The binder covered one face of a β-sheet and its neighboring loops, a surface rich in aromatic and other nonpolar side chains. The target was a putative beta-lactamase-inhibitor-like, PepSY-like domain-containing protein from Sphingobacterium, and the binder was a helical miniprotein of 94 residues.

Target sequence: MVSNRNFPKAKKVDWELKGNVYEAEFETGLFGIDQEAWFQHNGKLLRYKTEINKRELPKSVLNRVKRDFPGYRIEDAKKITAEQKVSYAFEVKSRKEEWKLVLDPQGNVLTKVRD

Starting binder: MTLEEQKKLIREVFEEMAELPDEEVNAFAEKKKNERMARVPEKEWPLIVILYIMMLEFRKELKEKGMMSEEEIDKVAQLLIDFFEENLKRLLAV

Predicted starting complex, target first:
Amino acid sequence: MVSNRNFPKAKKVDWELKGNVYEAEFETGLFGIDQEAWFQHNGKLLRYKTEINKRELPKSVLNRVKRDFPGYRIEDAKKITAEQKVSYAFEVKSRKEEWKLVLDPQGNVLTKVRD
Amino acid sequence: MTLEEQKKLIREVFEEMAELPDEEVNAFAEKKKNERMARVPEKEWPLIVILYIMMLEFRKELKEKGMMSEEEIDKVAQLLIDFFEENLKRLLAV
């Protein structure tokens, strides 16, 4: 009677305990959205990182990228939530170089690392 | 708490989360997560935390895509149940 599977098979999750913090990687959503979570043993979520579409980036973030990296492509955008603070991580790429950036919602650069 | 009771609880919680307003759902999920953690051994707690994160993310996706029919909610609930059962069995296997 189970001839139709409308969803993929259940996915295995692994986690690691580093010090007092669990780190977990898993997928959610019907299309497999990558998630990373950091939480304490008691279940307190410390940090959560999820894939997003670049359309979900705030205008201030997009404007900063246009200013500092004109003509670069934005790839691999993620939203990071840590103790109610939000930031956005992504790559900006041209033919010659790639940068990994983290910006806050106001477009301030928190980290900038050349690949 | 038996596996079948846990599976039934997953369905019930997710179905209720689907009906709640966005502003209420995080507090509801946190309460249910904590209630469940109190009823199972601590080795299962990481899986439960991940399960409830997944519930919130699936609910968000369904609402964003307008996929809130009873059939669609039921299918996601079953996916969550299958995920939980598979990983609980692996966690408990020694």

All structures and binding effects described here were computed, and none has been checked by experiment. Each design added binder mutations to the baseline, the best sequence up to that point, and was compared with it.

## Design 1: K33E

K33E decreased predicted affinity sharply. The lysine, on helix 2, had donated a hydrogen bond to the backbone of target G43. Glutamate cannot donate that bond and would face a backbone carbonyl with negative charge. This may explain the loss, although the variant could not be placed reliably on the target.

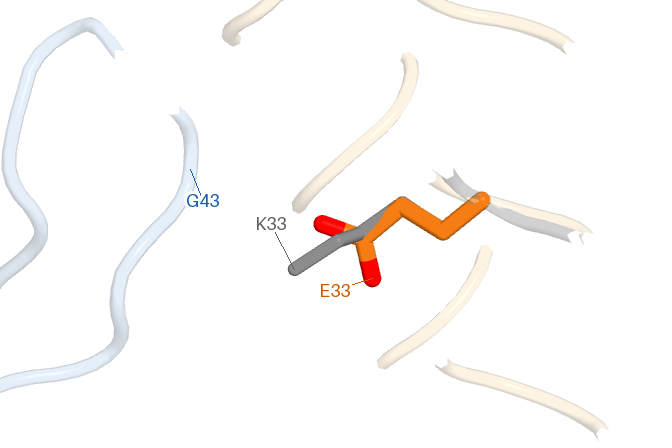
K33E overlaid on the earlier pose near target G43, with the old side chain in gray, the new one in orange and the target in blue. Each close-up shows one of several predicted models, with close polar atoms joined by dashes; a bond that most other predictions lack is treated as absent in the text.

## Design 2: L91D

Predicted affinity decreased with L91D. Near the end of helix 4, the leucine had rested against target W15. Aspartate still reached the ring, but a short, charged side chain probably made a poor cover for an aromatic surface.

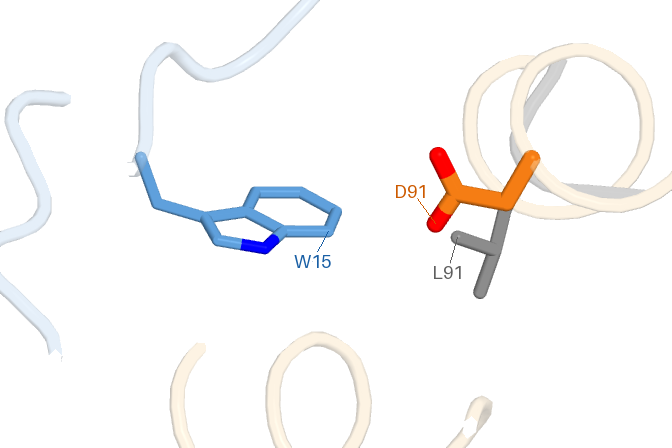
L91D beside target W15.

## Design 3: I50L+E86S

I50L+E86S lowered predicted affinity. On helix 3, leucine retained the isoleucine's contacts with target V13, W15, A24, F26 and F39, while S86 on helix 4 gave up target A10. Farther along helix 3, I53 lost target F26 and E57 lost target T28. The change in branching may have shifted the helix, but the two mutations' effects could not be separated.

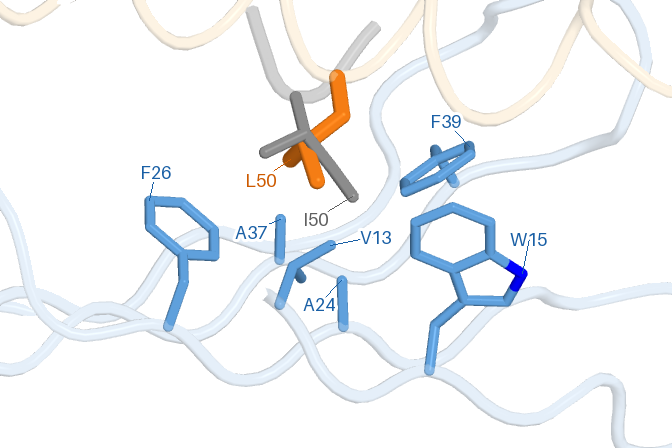
I50L among target V13, W15, A24, F26 and F39.

## Design 4: L47S

L47S caused a large decrease in predicted affinity. This helix 3 leucine had lain against target W15, and the small, polar serine made no lasting contact. Distant contacts also rearranged, with binder M67 leaving target L30, which suggested that the leucine helped seat the whole binder.

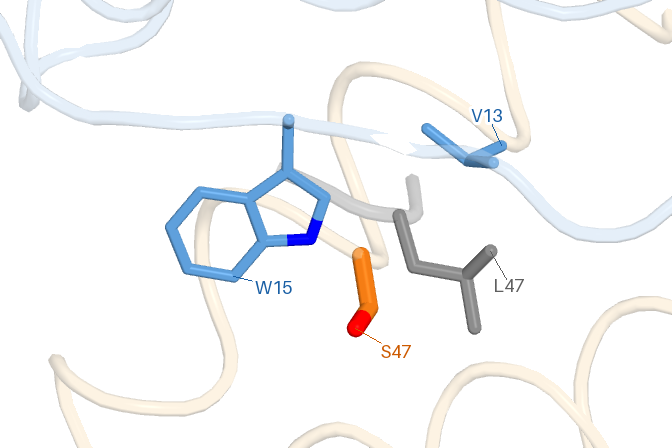
L47S near target V13 and W15.

## Design 5: I50M+F83I

With I50M+F83I, predicted affinity fell. Methionine touched the same target residues as I50 had, while position 83 on helix 4 traded target V13 for A10. A more flexible side chain at 50 or the missing ring at 83 could each have loosened the nonpolar core.

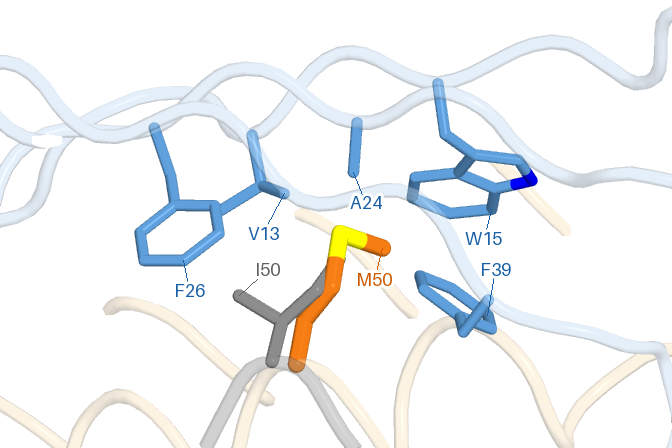
I50M with target V13, W15, A24, F26 and F39.

## Design 6: E57Q

E57Q increased predicted affinity and became the baseline. The helix 3 glutamate had touched target T28 and hydrogen-bonded to target Y48; glutamine kept only T28. Binder K60 gained a salt bridge to target E56, although binder E64 also approached that like charge, and binder V76 reached target F7. A neutral amide may have cost less to bury than a carboxylate, outweighing the lost hydrogen bond.

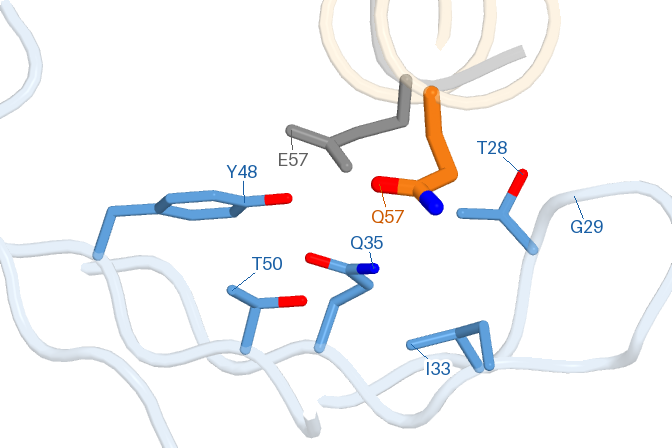
E57Q near target T28, I33, Q35 and Y48.

## Design 7: E42Y

Predicted affinity dropped steeply with E42Y. In the new baseline, this glutamate early in helix 3 lay against target H41 and hydrogen-bonded to it. A bulky ring may have fitted that polar site badly, but the model gave no dependable arrangement of the complex to confirm this.

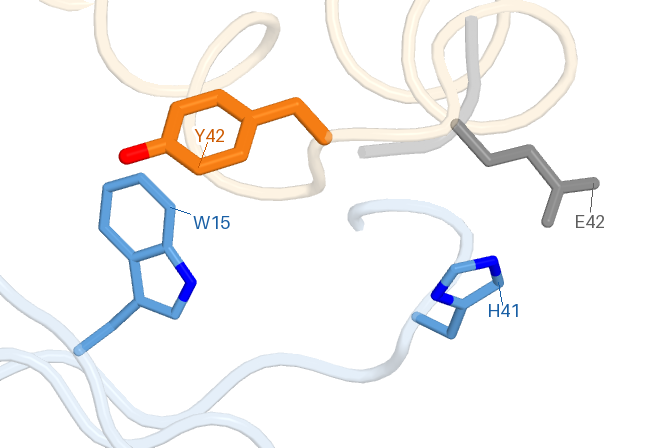
E42Y overlaid on the earlier pose, with target W15 and H41.

## Design 8: L79E+N87G

The helix 4 pair L79E+N87G decreased predicted affinity. Position 79 moved from target F7 to K9. Glycine removed the hydrogen bonds from N87 to the backbone of target K11 and V13, and binder R90 lost its bonds to target V13 and D14. Lost nonpolar contact, lost hydrogen bonds and glycine's tendency to weaken helices were all plausible causes.

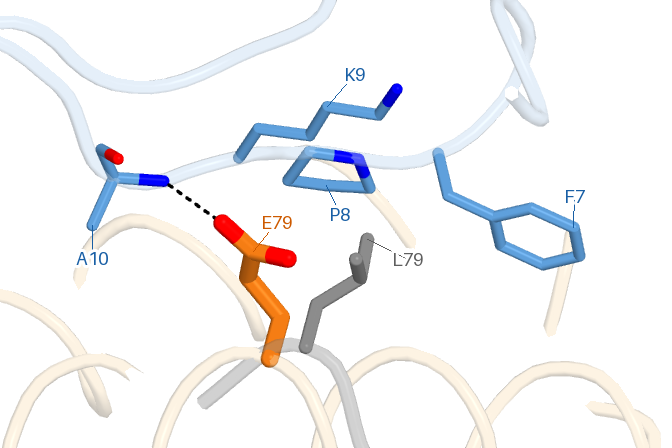
L79E beside target F7, P8, K9 and A10.

## Design 9: V49M+V76I

A large decrease in predicted affinity followed V49M+V76I. On helix 3, methionine kept target F39 and G43 and added L45. On helix 4, position 76 left target F7 and only grazed L30. Binder M37 and E42 lost close contact with target N42 and H41, respectively, so the added bulk may have pushed the partners out of register.

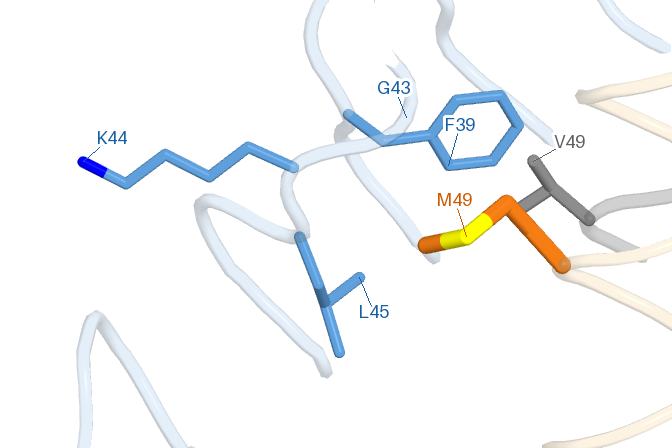
V49M with target F39, G43 and L45.

## Design 10: E42R+L91M

E42R+L91M reduced predicted affinity. Arginine stayed against target H41, now hydrogen-bonding through the backbone, and methionine still met target W15. Losing the glutamate's side-chain bond may have mattered, as may the change of shape at 91, but the similar contacts left the cause uncertain.

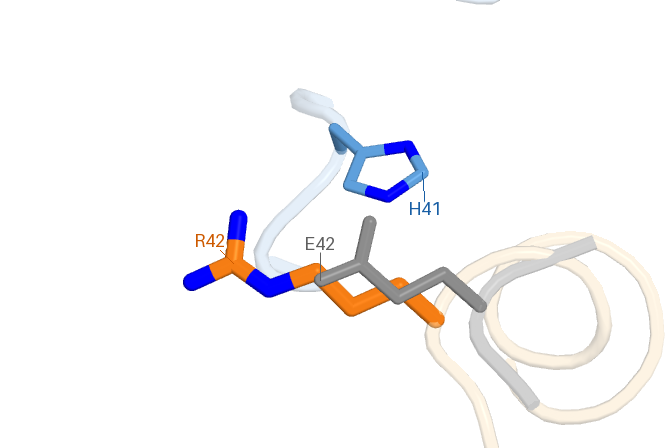
E42R beside target H41.

## Design 11: F58N+M67L

Predicted affinity decreased greatly with F58N+M67L. F58 on helix 3 had covered target G29 and L30, and M67 in the following loop had also touched L30. The variant had no trustworthy modeled placement. Replacing the ring with a small amide probably removed useful nonpolar surface, though the shorter reach of leucine could also have contributed.

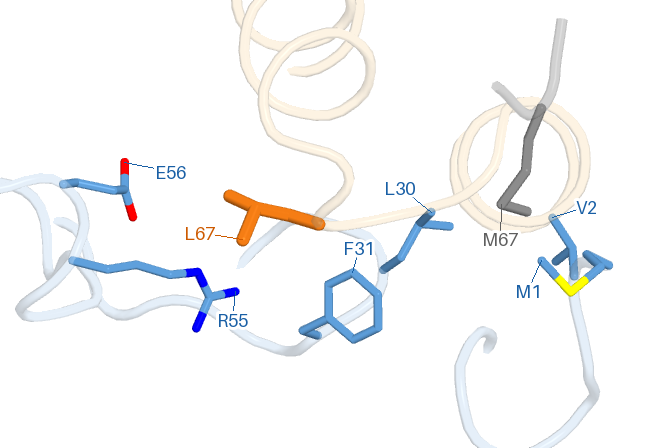
M67L overlaid on the earlier pose, near target L30 and F31.

## Design 12: I53M+E86I

I53M+E86I increased predicted affinity, and both mutations joined E57Q in the baseline. On helix 3, methionine kept the isoleucine's contacts with target F26 and Y48 and extended to A37 and L45. Position 86, by then without a persistent contact, only brushed target A10 and K12 as isoleucine. Binder F58 also gained target P8, and binder L62 gained target L30. Fuller coverage of the sheet was a plausible explanation, but neither mutation was tested alone.

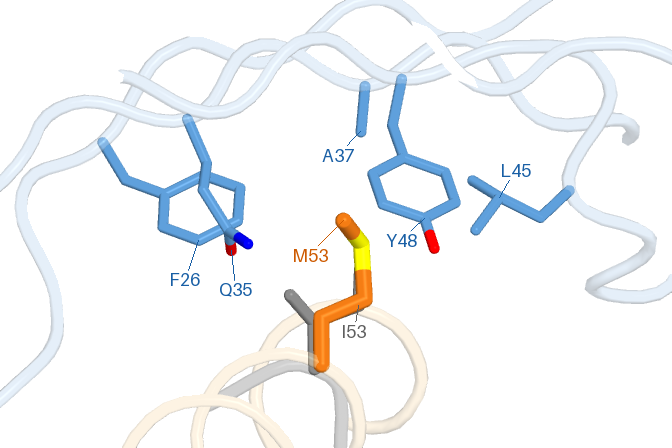
I53M among target F26, A37, L45 and Y48.

## Design 13: R90A

R90A left predicted affinity essentially unchanged and was not kept. The helix 4 arginine had formed a salt bridge with target D14 and a hydrogen bond to the backbone of target V13, while lying against the like-charged target K12. Alanine retained just a glancing contact with K12. Relief of repulsion may have offset the lost bonds.

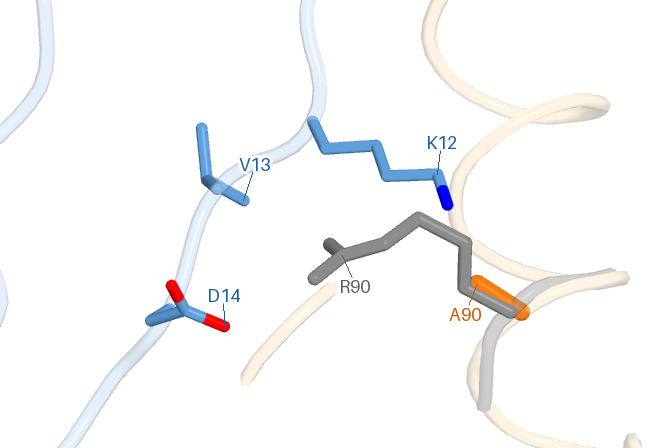
R90A near target K12, V13 and D14.

## Design 14: R90F

Predicted affinity also held about level with R90F, and the baseline retained arginine. Phenylalanine lay along target K12 without the arginine's polar bonds or its repulsion. Since small, aromatic and charged side chains performed similarly, this position appeared to contribute little overall.

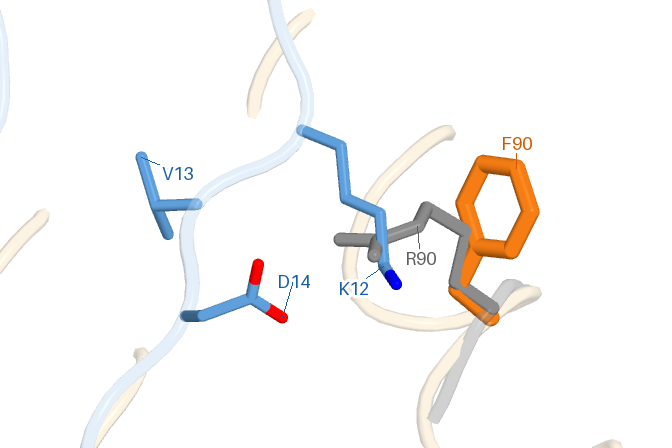
R90F near target K12, V13 and D14.

## Design 15: E61A+D82E

E61A+D82E decreased predicted affinity. On helix 3, E61 had spanned target G29, L30 and F31 and hydrogen-bonded to the L30 backbone. Alanine scarcely reached G29, and binder F58 lost target L30 as well. Position 82 on helix 4 skimmed target A10 in either form, making the shortening at 61 the likelier cause, though it was not isolated.

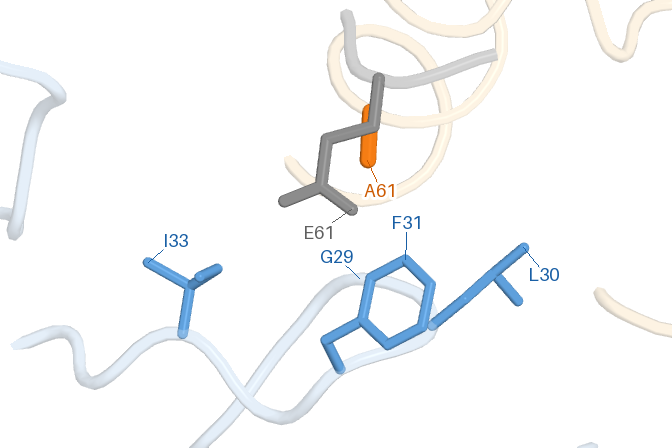
E61A beside target G29, L30 and F31.

## Design 16: P46M+K65L

P46M+K65L brought a steep decrease in predicted affinity. P46, early in helix 3, had nestled among target W15, Y22 and F39, while K65 at the far end lay against target F31. No reliable complex emerged for the variant. Methionine may have been too long for the aromatic niche that held the compact proline, but K65L could not be excluded as a cause.

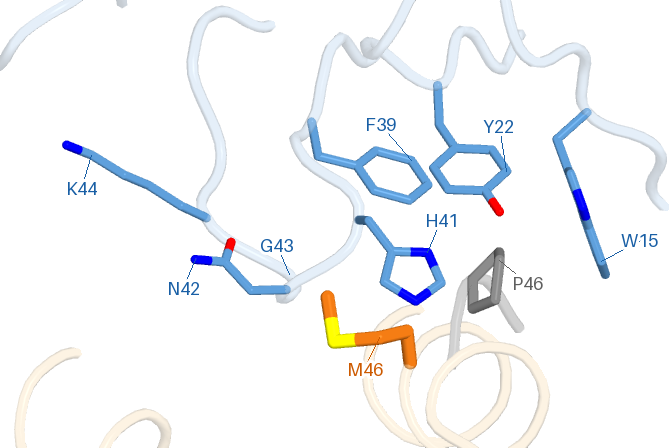
P46M overlaid on the earlier pose, among target W15, Y22 and F39.

## Design 17: E71I+K75E

Predicted affinity went down with E71I+K75E, both on helix 4. Position 71 had no sustained target contact before or after, and position 75 touched target F7 as either lysine or glutamate. The contacts did not explain the decrease.

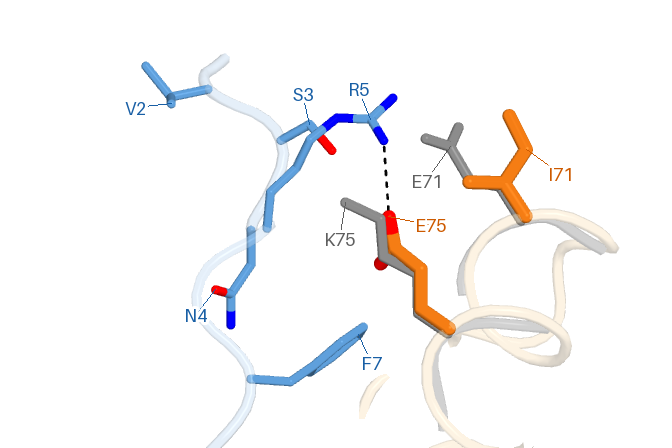
K75E and E71I, shown with target N4, R5 and F7.

## The resulting binder

The best binder was design 12, carrying I53M+E57Q+E86I. Its predicted affinity showed a large increase over the start, and its interface was modeled with confidence.

Final binder: MTLEEQKKLIREVFEEMAELPDEEVNAFAEKKKNERMARVPEKEWPLIVILYMMMLQFRKELKEKGMMSEEEIDKVAQLLIDFFEINLKRLLAV

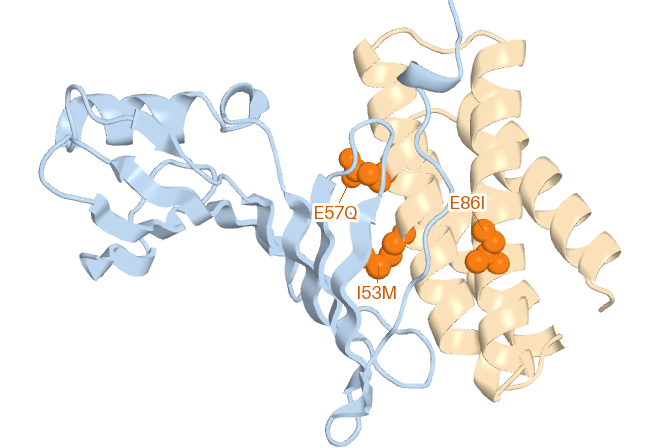
The whole final complex, with the target in pale blue, the binder in pale orange and the side chains that differ from the start as orange spheres.

## What the predictions favored

The predictions favored a closely fitted nonpolar face on helix 3. Binder P46, L47 and L91 covered target W15, V49 met target F39, and I50 sat among target V13, W15, A24 and F26. The best design had a long, flexible methionine at 53 and a neutral glutamine at 57. Around this core, nonpolar F58, L62 and M67 covered target L30, V76 and L79 covered target F7, and F83 met target V13.

At the rim, the predictions favored keeping hydrogen-bonding side chains: binder K33 for the target G43 backbone, E42 for target H41, E61 for the target L30 backbone, and N87 for the backbone of target K11 and V13. Position 90 tolerated very different residues despite its salt bridge.

The clearest changes to avoid were small polar or charged replacements for the leucines against target W15, charge reversal at 33 and tyrosine at 42. Designs that enlarged 46 or 49, or replaced I50 with leucine or methionine, also lost predicted affinity, though each carried a second mutation that may have been responsible.